# Mutations in a minibinder against Frankiaceae cytidine deaminase

The target is cytidine deaminase from Frankiaceae.

Target sequence: MVSSAYVTEQIVQELKRLATEATEFAYAPYSNFQVGAALLTGDGRFYSGANVENRSYPMSLCAERAAIAKAVTESRADLEIVAVAVAESNRGPCAPCGGCRQVISEFARVGALLIYRDALGAFKQVPIEEALPDARAFLSEKAPLFSETPPISETPPS

Starting binder sequence: SERESRIRQTALRIYFRLVAGLREDPPDRALADPAATVERLKQGVRRYAPPEDRPDVVDLLIDLVRADFPPEQAERIVERLREARRELAAEQ

Modelled complex:
Amino acid sequence: MVSSAYVTEQIVQELKRLATEATEFAYAPYSNFQVGAALLTGDGRFYSGANVENRSYPMSLCAERAAIAKAVTESRADLEIVAVAVAESNRGPCAPCGGCRQVISEFARVGALLIYRDALGAFKQVPIEEALPDARAFLSEKAPLFSETPPISETPPS
Amino acid sequence: SERESRIRQTALRIYFRLVAGLREDPPDRALADPAATVERLKQGVRRYAPPEDRPDVVDLLIDLVRADFPPEQAERIVERLREARRELAAEQ
């Protein structure tokens, strides 16, 4: 109730717009999967970032972390995250992975909202503490692409 | 455009800080006082909006109030925001 009182629909739309715009700056030559992210801070500032892929996938920087790095640099260590939106350039499913969720949670206000398109292509708004069930749904869709790699979102958050 | 994005984000910041402040106070009491609400919004406009952006920022604050407040309360706040828009324009 309290957190939904000040993350209004207009704020959600601005975060989606910024995340979508940020996809144009992604460095994604290996997957061609351009991801953008935008966040709102506790003092009402917006920041955005785009993913930076690496040939060694564990070394890739997700769009969420890029936005957080910018925000930390400008806020000088008082960063508090109220909401994060993630989007990809083709309007397809794009849930944050477990590593990005862990980094977000370091700065998140209790009940911070995570906004992303689920497997059905519809935007969802979930508190960051509840993001794991949706990430599990994406595991099944990625199994052919990552058949020998366990899903990050199912393993890390204990 | 970049100017439109700047103005929209400024208005959203001002409005978000109003709503966050209401969370710390009983929200029904603060919403029932249009003059106090408008004074908080005016302070935000002076703090965060350069003078050239202020009329457009106030116009967006009006839209935000109409979207969030019950209609009768919204219009009392909006009436005062129109007065504030004129005052802020006269300040250059």

All structures and binding changes described here are computational predictions rather than experimental observations.

## Gln9 to Arg

Binder Gln9, in helix 1, hydrogen-bonds to target Glu14 and rests against target Phe46. The Arg variant is predicted to lower affinity, so the starting design remains the current lead. Arg9 keeps both neighbours and forms a salt bridge with Glu14, which apparently does not make up for the shorter, neutral amide.

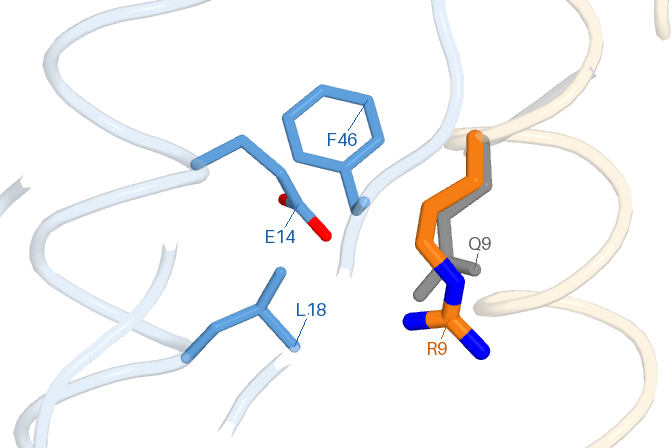
Gln9 to Arg is overlaid near target Glu14, Leu18 and Phe46, with the old side chain gray, the new one orange and target residues blue. The close-ups each come from a single predicted structure, whose polar contacts are dashed; the description keeps to bonds found in a majority of the models.

## Arg23 to Glu and Ala67 to Gln

Binder Arg23 lies against target Tyr6, while Ala67, in binder helix 4, grazes target Gln10. Together these mutations are expected to make binding much weaker, and the pair is dropped. The variant cannot be placed reliably on the target, and neither mutation can be blamed individually.

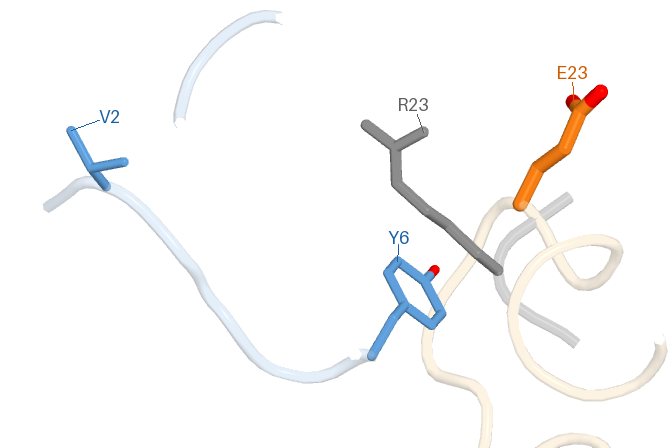
Arg23 to Glu is shown with target Val2 and Tyr6.

## Arg23 to Glu and Glu24 to Arg

This variant swaps adjacent charges in helix 1, where Arg23 touches target Tyr6 and Glu24 has no persistent target partner. The prediction is that binding improves, and the variant becomes the current lead. Neither new residue holds a steady target contact, and binder Phe16 loses touch with target Gly42, so the contacts do not explain the gain. The tolerance of Glu23 here casts suspicion on Gln67 in the preceding pair.

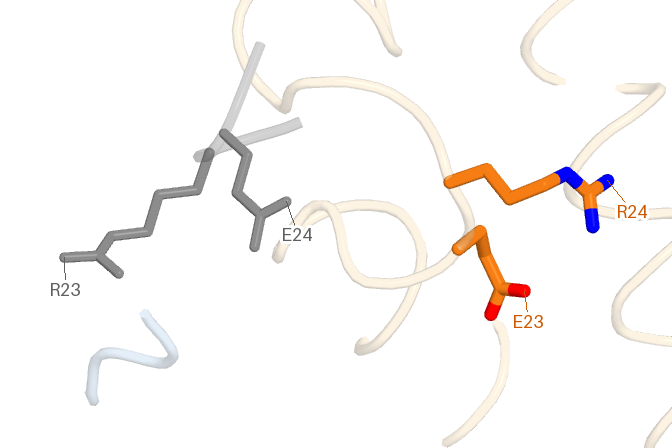
Arg23 to Glu and Glu24 to Arg are overlaid, with no target residue close enough to draw.

## Phe16 to Ile

Binder Phe16, in helix 1, sits among target Tyr6, Ile11, Leu40 and Gly44. After mutation to Ile, the binder shows a large computed loss in affinity, and Phe is retained. No dependable binding geometry emerges. A shorter, β-branched side chain probably cannot cover this largely nonpolar patch as the ring does.

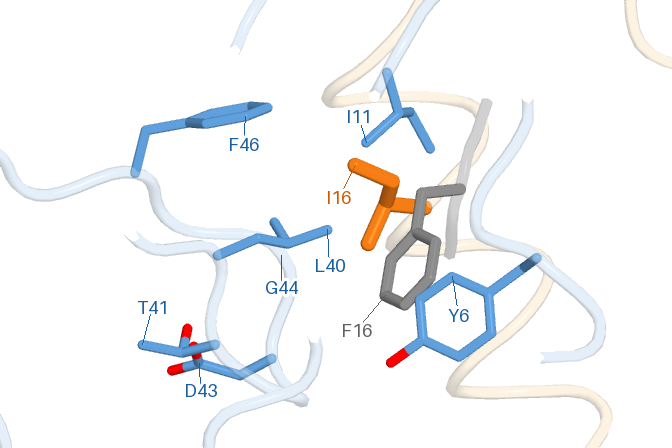
Phe16 to Ile is shown among target residues including Tyr6, Ile11, Leu40 and Gly44.

## Val19 to Met

Binder Val19, one turn beyond Phe16, contacts target Tyr6. The Met variant is predicted to enhance affinity and is carried forward. Met19 has the same partner, while binder Gln9 loses a contact with target Leu18. The longer, flexible thioether side chain may fit the aromatic ring better.

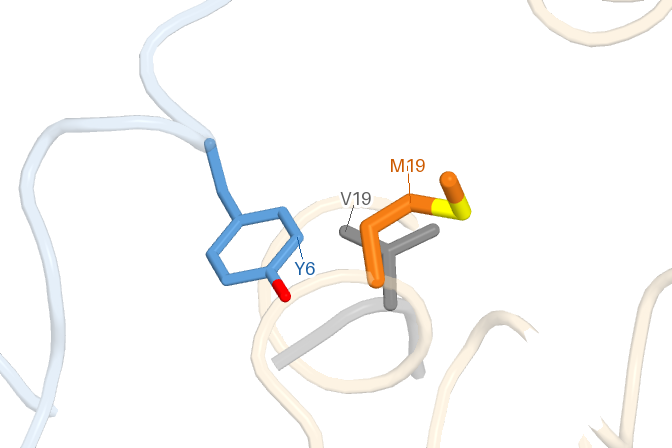
Val19 to Met is shown beside target Tyr6.

## Ala20 to Val

Binder Ala20, in helix 1, also touches target Tyr6. Mutation to Val is expected to weaken binding relative to the current lead, and Ala stays. Val20 keeps the Tyr6 contact and also reaches target Val2. That encounter may be unfavorable, although the contacts alone do not establish a cause.

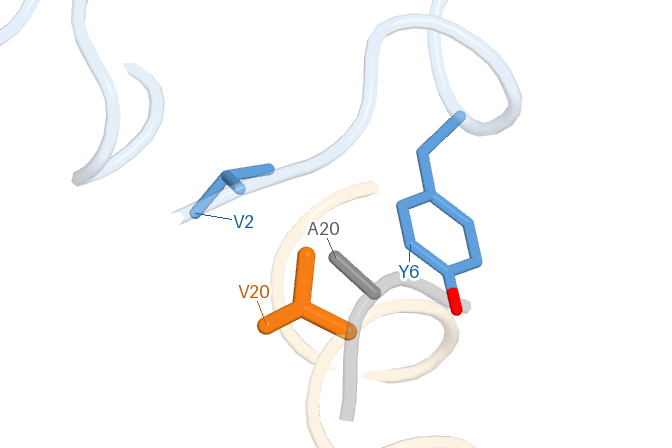
Ala20 to Val is shown with target Val2 and Tyr6.

## Phe16 to Tyr

This mutation adds a hydroxyl to the binder ring lodged among target Tyr6, Ile11, Leu40, Gly44 and Val82. In the calculation, binding goes down, and the current lead is unchanged. Tyr16 retains these neighbours except Val82. The hydroxyl makes no hydrogen bond to the target, so it may shed water without compensation.

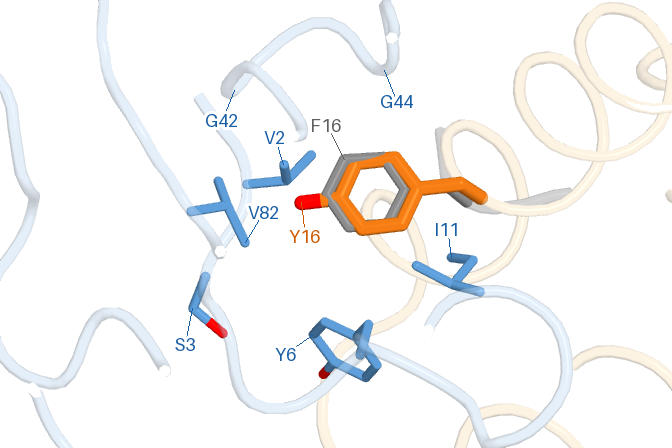
Phe16 to Tyr is shown among target residues including Tyr6, Ile11, Gly44 and Val82.

## Asp68 to Asn

Binder Asp68, in helix 4, only brushes target Thr8. After mutation to Asn, the binder shows a modelled gain in affinity and becomes the current lead. Asn68 settles against Thr8 and hydrogen-bonds to target Gln10, and binder Tyr15 now meets Thr8 too. The amide probably suits this uncharged polar surface because it can donate hydrogen bonds and is easier to bury than a carboxylate.

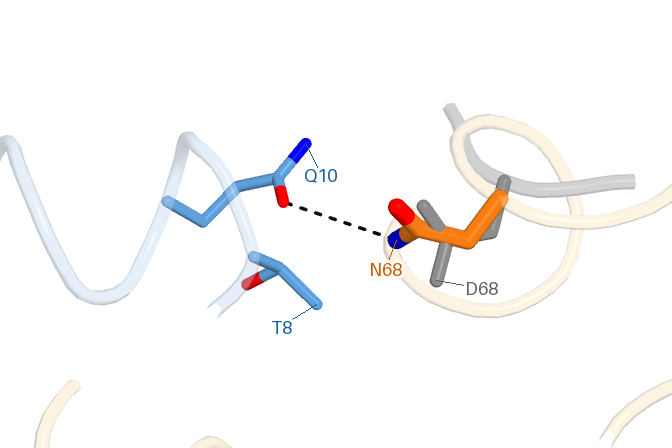
Asp68 to Asn is shown with target Thr8 and Gln10.

## Ala20 to Val in the Asn68 background

Binder Ala20, still against target Tyr6, is again changed to Val. This variant is predicted to roughly preserve affinity and is not adopted. Val20 now touches only Tyr6. The absence of the target Val2 contact may explain why the earlier penalty disappears.

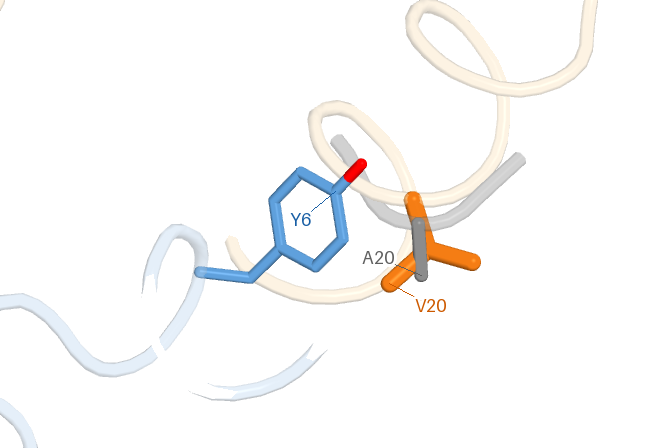
Ala20 to Val is shown beside target Tyr6.

## Arg8 to His and Leu12 to Tyr

In helix 1, binder Arg8 forms a salt bridge with target Glu14 and lies against the like-charged target Arg17. Binder Leu12 contacts target Gln10, Ile11, Glu14 and Phe46. The two mutations are expected to leave the binder far weaker than the current lead, and both are discarded. The bound arrangement is uncertain. A lost salt bridge, crowding by the larger Tyr, or both could be responsible.

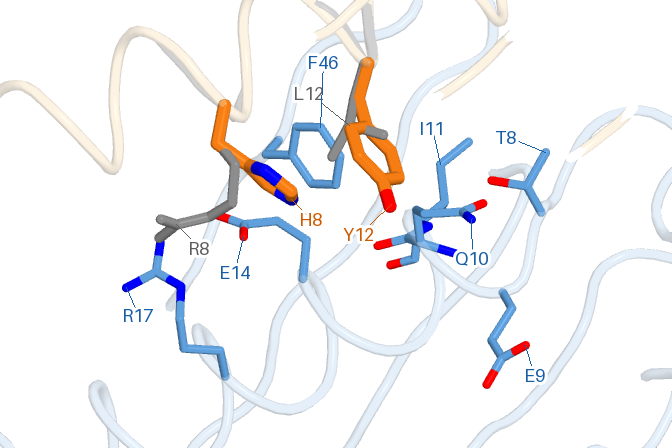
Arg8 to His and Leu12 to Tyr are laid onto the earlier pose, near target residues including Gln10, Glu14, Arg17 and Phe46.

## Phe16 to Leu

In the current lead, binder Phe16 touches target Tyr6, Ile11, Leu40, Gly42, Gly44 and Val82. For Leu, the prediction is that binding falls, so Phe is kept. Leu16 reaches only target Val2 and Leu40. Binder Arg17 also stops packing against target Asp43, and binder Ala20 leaves target Tyr6. Hydrophobicity alone seems insufficient without the ring's broad, flat shape.

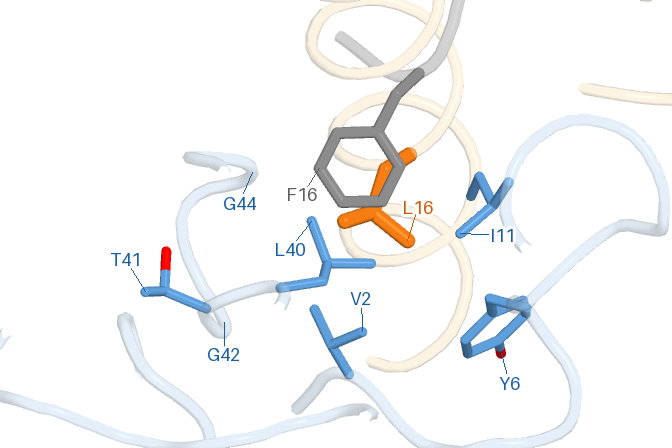
Phe16 to Leu is shown among target residues including Val2, Tyr6, Ile11 and Leu40.

## Arg17 to His and Ala20 to Leu

Binder Arg17, in helix 1, leans on target Asp43 and hydrogen-bonds to its backbone, while binder Ala20 meets target Tyr6. After both mutations, computed affinity is about level with the current lead, and neither is kept. His17 and Leu20 reproduce the old contacts, and binder Phe16 gains one with Asp43. These positions appear tolerant, although opposing effects could cancel.

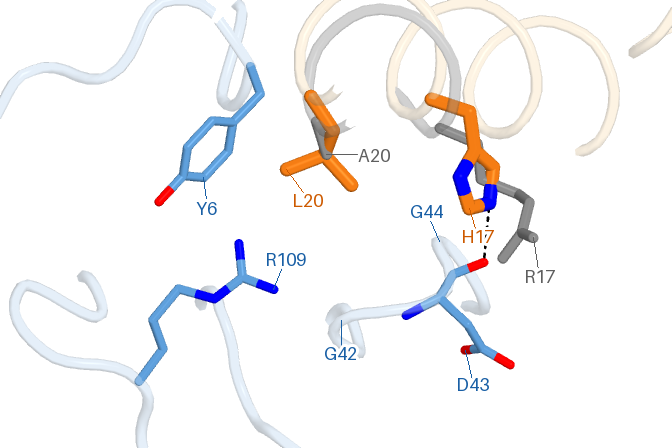
Arg17 to His and Ala20 to Leu are shown with target Tyr6, Gly42, Asp43, Gly44 and Arg109.

## Arg8 to Tyr

Binder Arg8, which pairs with target Glu14 beside target Arg17, is here mutated alone. The Tyr variant is predicted to lower affinity sharply and is set aside. It yields no trustworthy model of the complex. The salt bridge and reach of Arg8 probably outweigh any repulsion from the neighbouring positive charge.

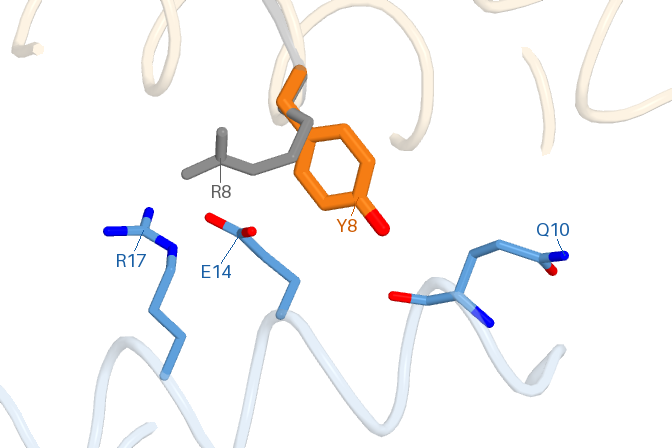
Arg8 to Tyr is laid onto the earlier pose, beside target Gln10, Glu14 and Arg17.

## Tyr15 to His

Binder Tyr15, in helix 1, rests on target Thr8. Mutation to His is expected to strengthen binding, and the variant becomes the current lead. His15 only skims Thr8, binder Arg17 loses its packing with target Asp43, and binder Arg24 approaches the like-charged target Arg109. These changes do not account for the improvement.

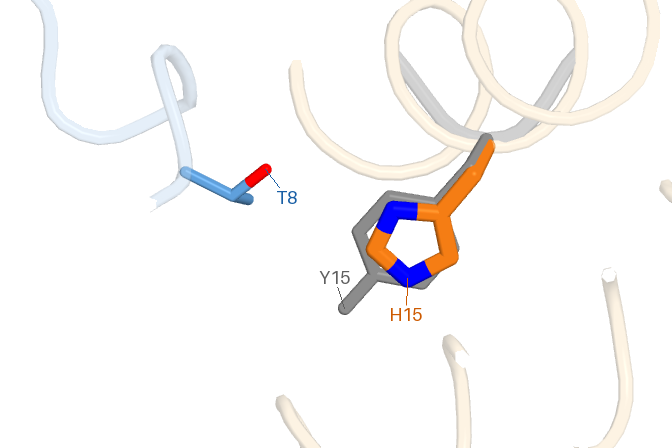
Tyr15 to His is overlaid beside target Thr8.

## Phe16 to Tyr in the His15 background

Binder Phe16, surrounded by target Tyr6, Ile11, Leu40, Gly42, Gly44 and Val82, is again changed to Tyr. Modelled binding is essentially flat, and Phe stays. Tyr16 again loses Val82, but now touches target Asp43 and hydrogen-bonds to target Arg109 and the Gly42 backbone. Binder Arg24 also no longer lies close to Arg109. The polar partners and reduced repulsion may offset the hydroxyl's cost.

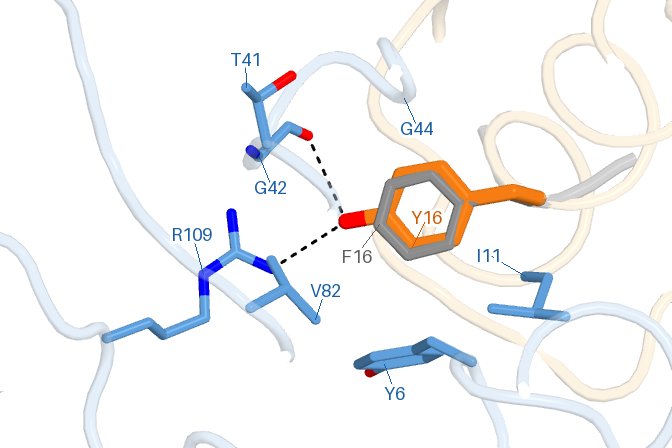
Phe16 to Tyr is shown among target residues including Tyr6, Gly42, Val82 and Arg109.

## The combined mutations

The best design carries Tyr15 to His, Val19 to Met, Arg23 to Glu, Glu24 to Arg and Asp68 to Asn. It is predicted to bind far better than the starting design, with a confidently modelled interface.

Final binder sequence: SERESRIRQTALRIHFRLMAGLERDPPDRALADPAATVERLKQGVRRYAPPEDRPDVVDLLIDLVRANFPPEQAERIVERLREARRELAAEQ

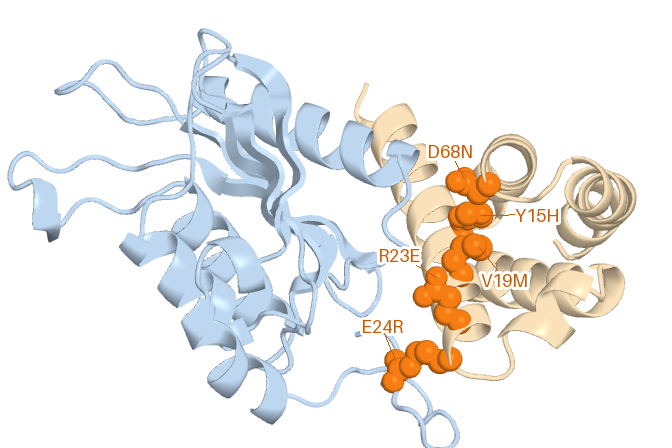
The whole complex is shown with the target pale blue, the binder pale orange and the mutated side chains as orange spheres.

## What the predictions favor

The predictions favor an interface carried by binder helix 1, with Phe16 covering target Tyr6, Ile11, Leu40 and Val82. Target Glu14 is best served by positively charged binder Arg8 and the neutral amide of Gln9. Binder Leu12 contacts target Phe46, binder Arg13 pairs with target Asp43, and binder Ser5 hydrogen-bonds to target Arg17, although no variant isolates their contributions.

Around this core, the favored binder residues are a flexible, nonpolar Met19 against target Tyr6 and a neutral Asn68 beside target Thr8 and Gln10. Binder His15 and the Glu23–Arg24 pair are also favored, without a clear structural reason.

The predictions argue against Ile or Leu at binder position 16, Tyr at 8 and Arg at 9, as well as the pairs His8 with Tyr12 and Glu23 with Gln67. Tyr at 16 and the larger side chains tried at 20 at best leave predicted affinity unchanged.